The target was a MafI family immunity protein from Aeromonas.

Target sequence: MTENARERLKMLITLSGMSREECEHDGVLEELIEDSTLFGSDHNEVLCVLEAWSGSPRRKLLLEFLFDE

Starting minibinder sequence: SEEDNTPVTVIAAELRVDANGRLLAARTLRDSEGNTLTIYVAVESEEAGRRIIAEYIEPAIRWFRKVMRIRRRLRQ

The two are predicted to dock like this:
Amino acid sequence: MTENARERLKMLITLSGMSREECEHDGVLEELIEDSTLFGSDHNEVLCVLEAWSGSPRRKLLLEFLFDE
Amino acid sequence: SEEDNTPVTVIAAELRVDANGRLLAARTLRDSEGNTLTIYVAVESEEAGRRIIAEYIEPAIRWFRKVMRIRRRLRQ
Repeated sequence: MTENARERLKMLITLSGMSREECEHDGVLEELIEDSTLFGSDHNEVLCVLEAWSGSPRRKLLLEFLFDE
Repeated sequence: SEEDNTPVTVIAAELRVDANGRLLAARTLRDSEGNTLTIYVAVESEEAGRRIIAEYIEPAIRWFRKVMRIRRRLRQ
């Protein structure tokens, strides 16, 4: 996932009002971005990466980045 | 039925600038149960932001309903 895509995801999540606890549940991040146009041509890559990282240390690090932890 | 057809309205809309200088179109939505959510979209100009606020209400309602469905599911 590109650095730009991570920043866009952080913006979407921060601006949506979702909490860290809500976003930790499997499938929540993917569902939130499924219909988003925020990522442009990166959209499918972002979805694939989120699904591939499910339950992994990389997903945990992403969540820490999204919530400034 | 009390499903996805619950009325949802836009009760506030504004343009604002984030800490990085990025322009955002903000809309606050509310359903008949009193749930609220503010949704932000990055835009390239004030004109684009006003257009988003005025013309693209249905995507915001779909997002609101998605978030409310997720929240209801997680509270169980």

All structures and changes in binding described here were predicted by computer, not measured.

## Mutant 1

L37→G removed a side chain from the binder's third strand. The starting design had no reliable pose on the target, so L37 had no assignable partners. Predicted binding was essentially unchanged, and the pose remained uncertain. The starting design stayed the parent, the design on which the next mutant was built.

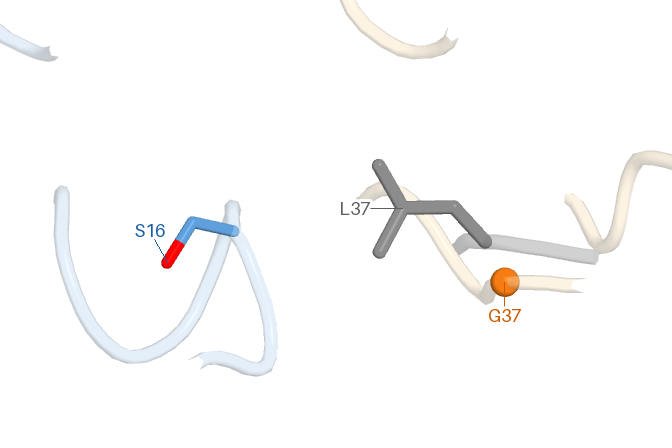
L37→G near target S16, with the old side chain in gray, the new one in orange and the target in blue. Here and below, any dashes link polar atoms that lie close in one sampled model; the text goes by what most predictions agree on, which may be fewer bonds.

## Mutant 2

R22→K + R73→Y replaced arginines in the binder's second strand and second helix, neither with known contacts. The modelled interface held about level, and the parent was kept. One mutation preserved a positive charge and the other removed one, but no clear pose emerged.

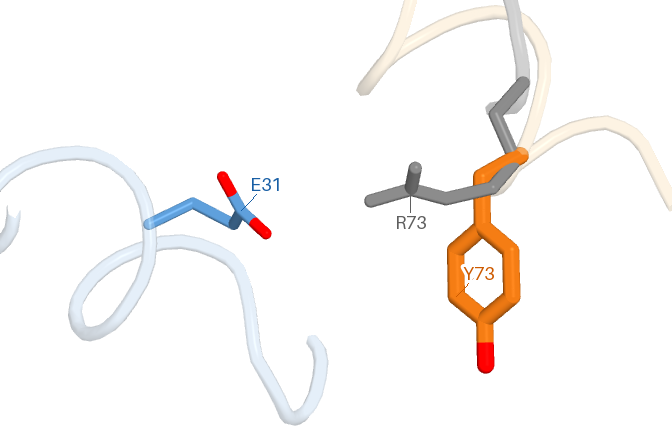
R73→Y beside target E31.

## Mutant 3

L74→F put an aromatic ring near the end of the binder's second helix, where the leucine had no defined partners. Predicted binding was weaker. With neither design placed reliably, contacts could not explain why.

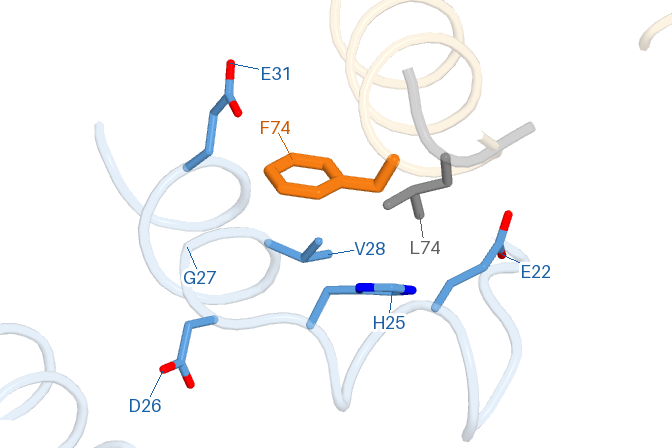
L74→F among target residues including E22, H25, V28 and E31.

## Mutant 4

D18→P + R71→P introduced prolines into the first strand and second helix of the still unplaced binder. The modelled interface deteriorated, and the pose stayed unresolved. Proline lacks a backbone NH and can disrupt both strands and helices, so either mutation may have strained the fold.

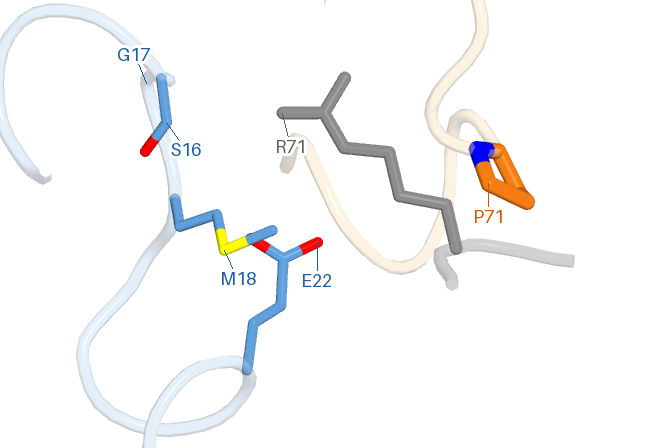
R71→P with target S16, G17, M18 and E22.

## Mutant 5

R71→L exchanged the same binder arginine, its partners still unknown, for a hydrophobic residue. This gave weaker predicted binding and again no dependable pose. Leucine suits helices, so the loss of arginine's charge or reach seemed a likelier cause than helix disruption.

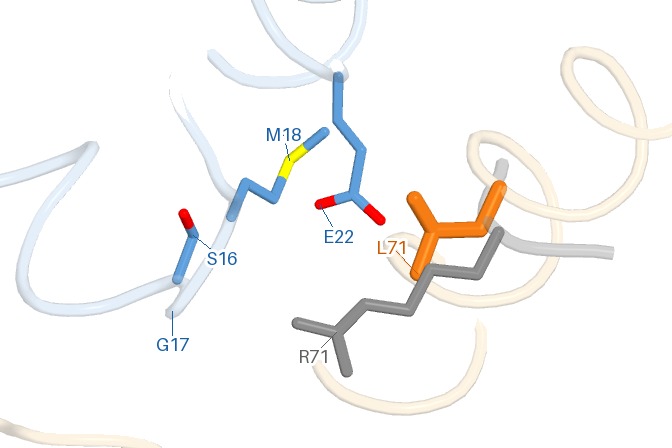
R71→L with target S16, G17, M18 and E22.

## Mutant 6

E2→P + Y40→Q altered the binder's N-terminal loop and third strand, where no contacts could yet be assigned. The modelled interface improved greatly, and this mutant became the parent.

A well-defined pose appeared, in which binder Q40 lay against target L15 and the two backbones shared a hydrogen bond. Binder P2 made no lasting contact with the target. Removing the bulky tyrosine may have let the strand approach, although the two mutations were not tested separately.

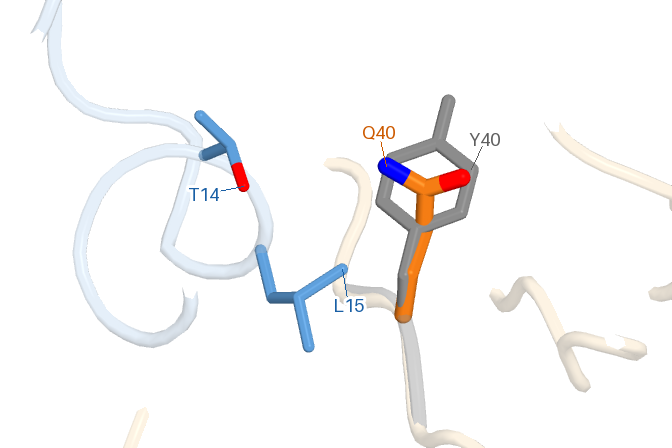
Y40→Q near target T14 and L15, with the old binder overlaid on the new pose.

## Mutant 7

L37→A + Q40→P + W63→Y changed three contacting residues. In the parent, L37 touched target G17, and Q40 held target L15. W63, in the binder's second helix, rested against target S16 and L32 and hydrogen-bonded to the S16 backbone. Predicted binding was stronger, and all three mutations were carried forward.

The pose shifted. Binder A37 met target S16, while P40 nestled against the target's L12, L15 and L38, a hydrophobic patch suited to proline's ring. The backbone bond to target L15 now came from binder T38. Binder Y63 touched target L12, L32, D35 and S36 and hydrogen-bonded to the L32 backbone.

Elsewhere, binder L24 reached target M11, and binder R22 approached the target's similarly charged R8. Binder K66 and V67 gave up contacts with target L32 and M18, respectively. The new arrangement probably fitted better as a whole, but no single mutation could be credited.

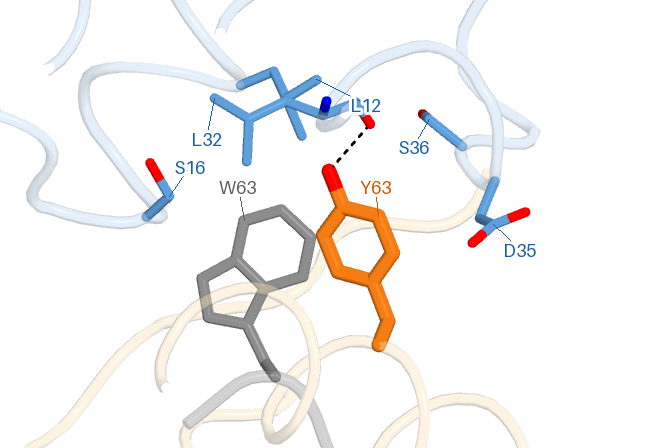
W63→Y among target L12, S16, L32, D35 and S36.

## Mutant 8

R27→F + Y63→F placed two phenylalanines in the binder. R27, on the second strand, had no persistent target contact, whereas Y63 both packed against the target and bonded to its L32 backbone. The modelled interface deteriorated sharply.

Binder F27 remained out of contact. F63 still touched target L12 and L32 but lost the hydrogen bond and the contacts with D35 and S36. Along the same helix, binder K66 lost its salt bridge to target E34 and its packing against D35, and binder I70 left target L32. The missing tyrosine hydroxyl was the likeliest cause, though an effect of R27→F could not be excluded.

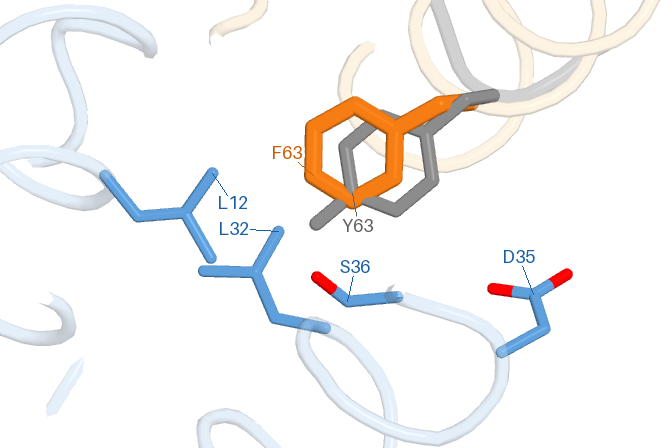
Y63→F among target L12, L32, D35 and S36.

## Mutant 9

T38→L + V67→F + L74→I spanned the binder's third strand and second helix. T38 made the backbone bond to target L15, V67 only grazed target S16, M18 and L32, and L74 lay against target E22, H25 and V28. Predicted binding was much weaker, and the binder no longer had a reliable pose. Phenylalanine may have crowded the interface, but either of the other mutations could also have upset the fit.

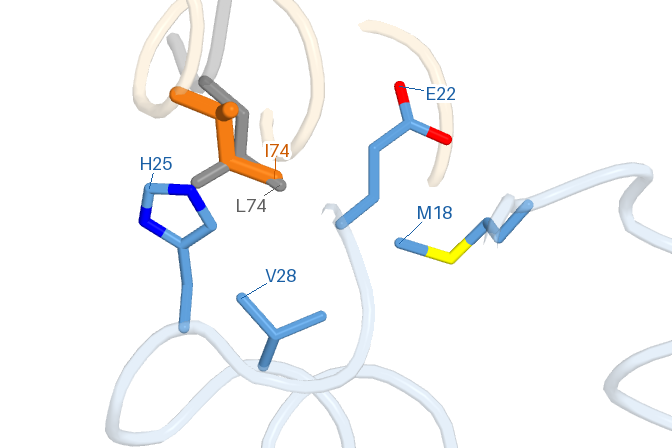
L74→I with target M18, E22, H25 and V28.

## Mutant 10

P40→R + V67→I replaced the binder proline on the target's leucine patch and enlarged the lightly contacting valine. The result was a large deterioration of the modelled interface.

In a shifted pose, binder R40 touched target L15 and bonded to its backbone, but did not reach L12 or L38. Binder I67, Y63 and K66 picked up packing against target M18, S16 and L32, respectively, while binder L24 and A37 lost target M11 and S16. A long, charged side chain probably suited the leucine patch poorly, and a backbone bond at position 40 apparently did not compensate.

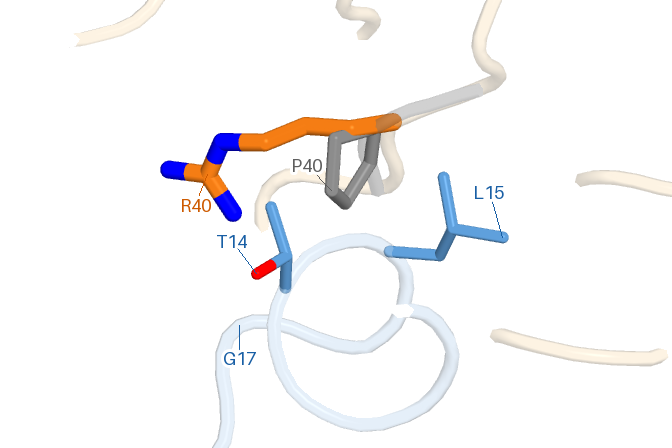
P40→R near target T14, L15 and G17, with the old binder overlaid on the new pose.

## Mutant 11

R22→N + I70→V + R71→P involved two parts of the interface. Binder R22 lay against target R8 despite their like charges and bonded to the target's L38 backbone. Binder I70 touched target V28, E31 and L32, while binder R71 touched target M18 and formed a salt bridge with E22. Predicted binding became far weaker, with no trustworthy pose. Any relief of charge repulsion was presumably outweighed, perhaps by a proline that removed the salt bridge and distorted the helix.

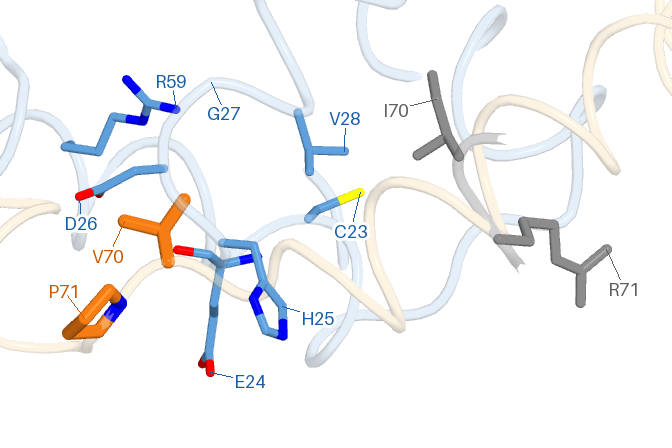
I70→V + R71→P near target residues including E24, H25 and V28, with the mutant overlaid on the parent's pose.

## Mutant 12

K66→D + V67→A + I70→R reworked the binder's second helix. K66 formed salt bridges with target E34 and D35 and bonded to the E31 backbone. V67 made only glancing contact, and I70 sat against target V28, E31 and L32. The modelled interface deteriorated severely, and the binder could not be placed with confidence. Aspartate would be expected to repel the acidic patch, and arginine to fit poorly against valine and leucine, but their separate costs were unknown.

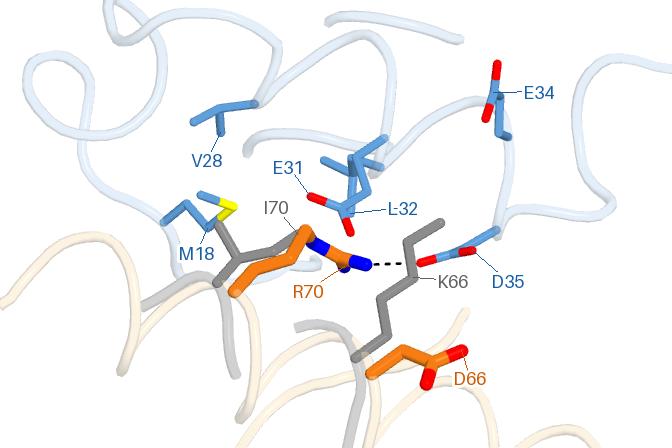
K66→D + I70→R with target M18, V28, E31, L32, E34 and D35.

## Mutant 13

L24→F enlarged a residue of the binder's second strand that touched target M11. The modelled interface improved, making this mutant the new parent. F24 kept the same partner, so no new contact explained the gain. A broad aromatic ring may simply have fitted better against methionine, whose sulfur often interacts favorably with such rings.

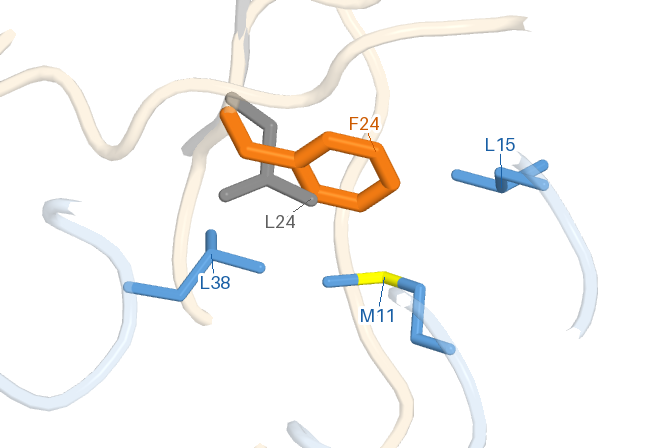
L24→F near target M11, L15 and L38.

## Mutant 14

A37→E added length and negative charge where the binder's alanine met target S16. Predicted binding was much weaker. Binder E37 still touched S16, and binder A42 gained packing against target L38, so the contacts did not account for the drop. One possibility was that the carboxylate lost surrounding water without finding a positive partner.

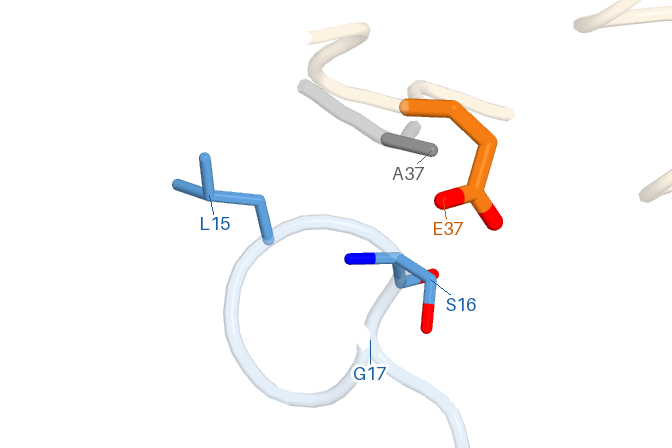
A37→E beside target L15, S16 and G17.

## Mutant 15

F24→L + L74→D restored the binder's leucine against target M11 and put an acid in place of the leucine touching target E22, H25 and V28. The modelled interface deteriorated.

Binder L24 kept its partner, but D74 made no stable contact. Binder R71 traded its salt bridge with target E22 for a bond to the backbone of target S16, against which binder V67 also settled. Repulsion between D74 and target E22 was plausible, although undoing L24→F could by itself have explained a decline.

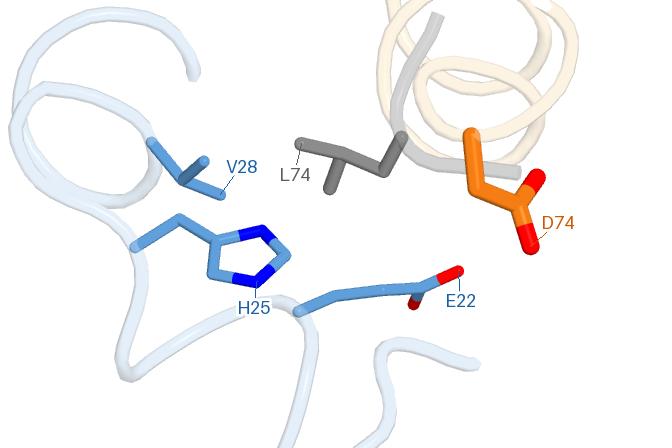
L74→D with target E22, H25 and V28.

## Mutant 16

D18→A + A42→S + L74→D combined that aspartate with two strand mutations. In the parent, D18 formed a salt bridge with target R8, A42 brushed target R8, T37 and L38, and L74 contacted target E22, H25 and V28. Predicted binding was far weaker, and the pose became uncertain. Losing a salt bridge on the sheet and packing on the helix may have loosened two anchors at once.

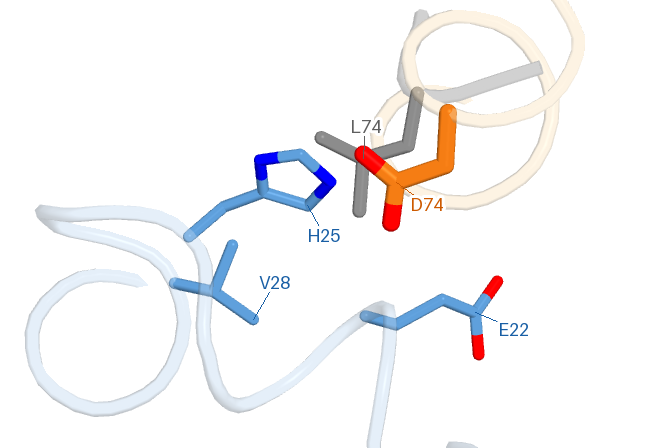
L74→D beside target E22, H25 and V28.

## Mutant 17

A37→G + V67→I + L74→H changed the binder alanine on target S16, the loosely contacting valine, and the leucine on target E22, H25 and V28. Predicted binding came out weaker.

Binder G37 only skimmed target L15 and S16, while H74 kept the leucine's partners. Binder I67 pressed against target S16 and L32, and binder I70 moved from target L32 to M18. Binder R71 gained a bond to the target's S16 backbone, and binder R22 stopped packing against target R8. Contacts seemed to have been redistributed without a better fit, and no one mutation could be blamed.

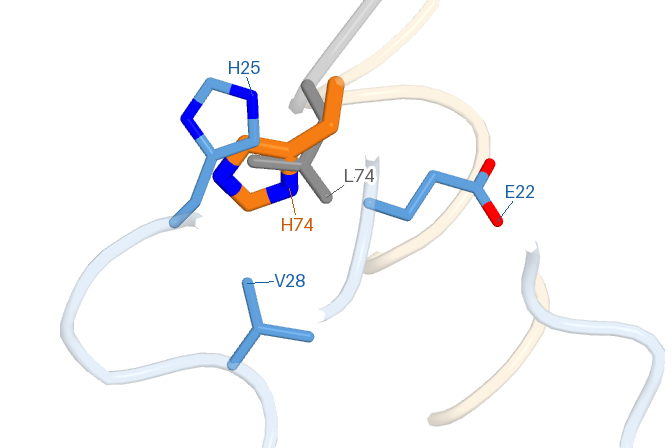
L74→H with target E22, H25 and V28.

## Mutant 18

A37→H + T38→V altered neighbors on the binder's third strand, where A37 touched target S16 and T38 packed and bonded with target L15. The modelled interface deteriorated greatly, leaving no dependable pose. Valine can make the same backbone bond as threonine, so crowding by histidine was a reasonable suspect, though the threonine hydroxyl may also have mattered.

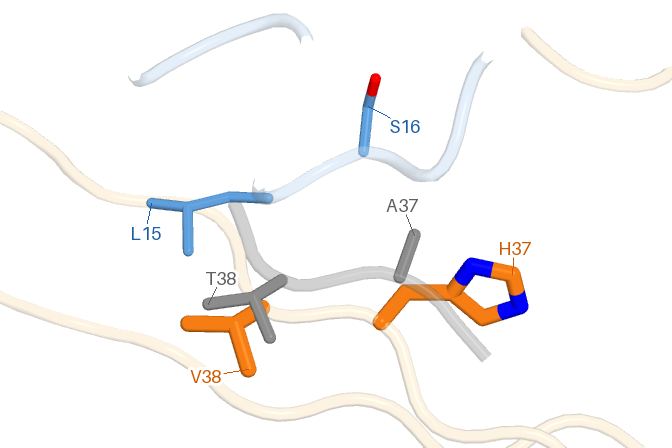
A37→H + T38→V near target L15 and S16, with the mutant overlaid on the parent's pose.

## What the predictions favored

Mutant 13 was the best design overall, with far stronger predicted binding than the start and a confidently modelled interface. It carried E2→P + L24→F + L37→A + Y40→P + W63→Y.

Final sequence: SPEDNTPVTVIAAELRVDANGRLFAARTLRDSEGNTATIPVAVESEEAGRRIIAEYIEPAIRYFRKVMRIRRRLRQ

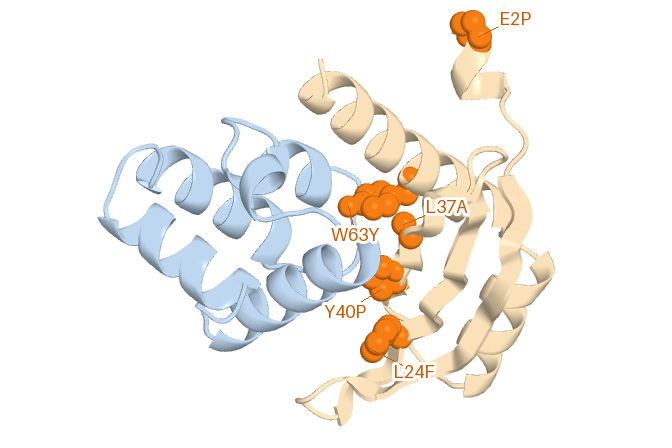
The whole final complex, with the target in pale blue, the binder in pale orange and side chains that differ from the start as orange spheres.

On the binder's strands, the predictions favored compact residues close to the target: alanine at 37 against target S16, proline at 40 on the leucine patch, and T38 between them bonding to the target's L15 backbone. Phenylalanine at 24, against target M11, was the only gain traced to a single mutation.

On the binder's second helix, they favored an aromatic residue able to donate a hydrogen bond at 63, with tyrosine reaching the target's L32 backbone, and aliphatic I70 and L74 around target V28. Complementary charges accompanied this packing: binder K66 paired with target E34 and D35, R71 with target E22, and R73 with target E31. Away from that helix, binder D18 paired with target R8, and binder N20 hydrogen-bonded to target N4.

The predictions argued most directly against glutamate at binder position 37. With less certainty, because the mutations came in groups, they also disfavored arginine at 40 or 70, acids at 66 or 74, proline in the second helix, and loss of the hydroxyl at 63.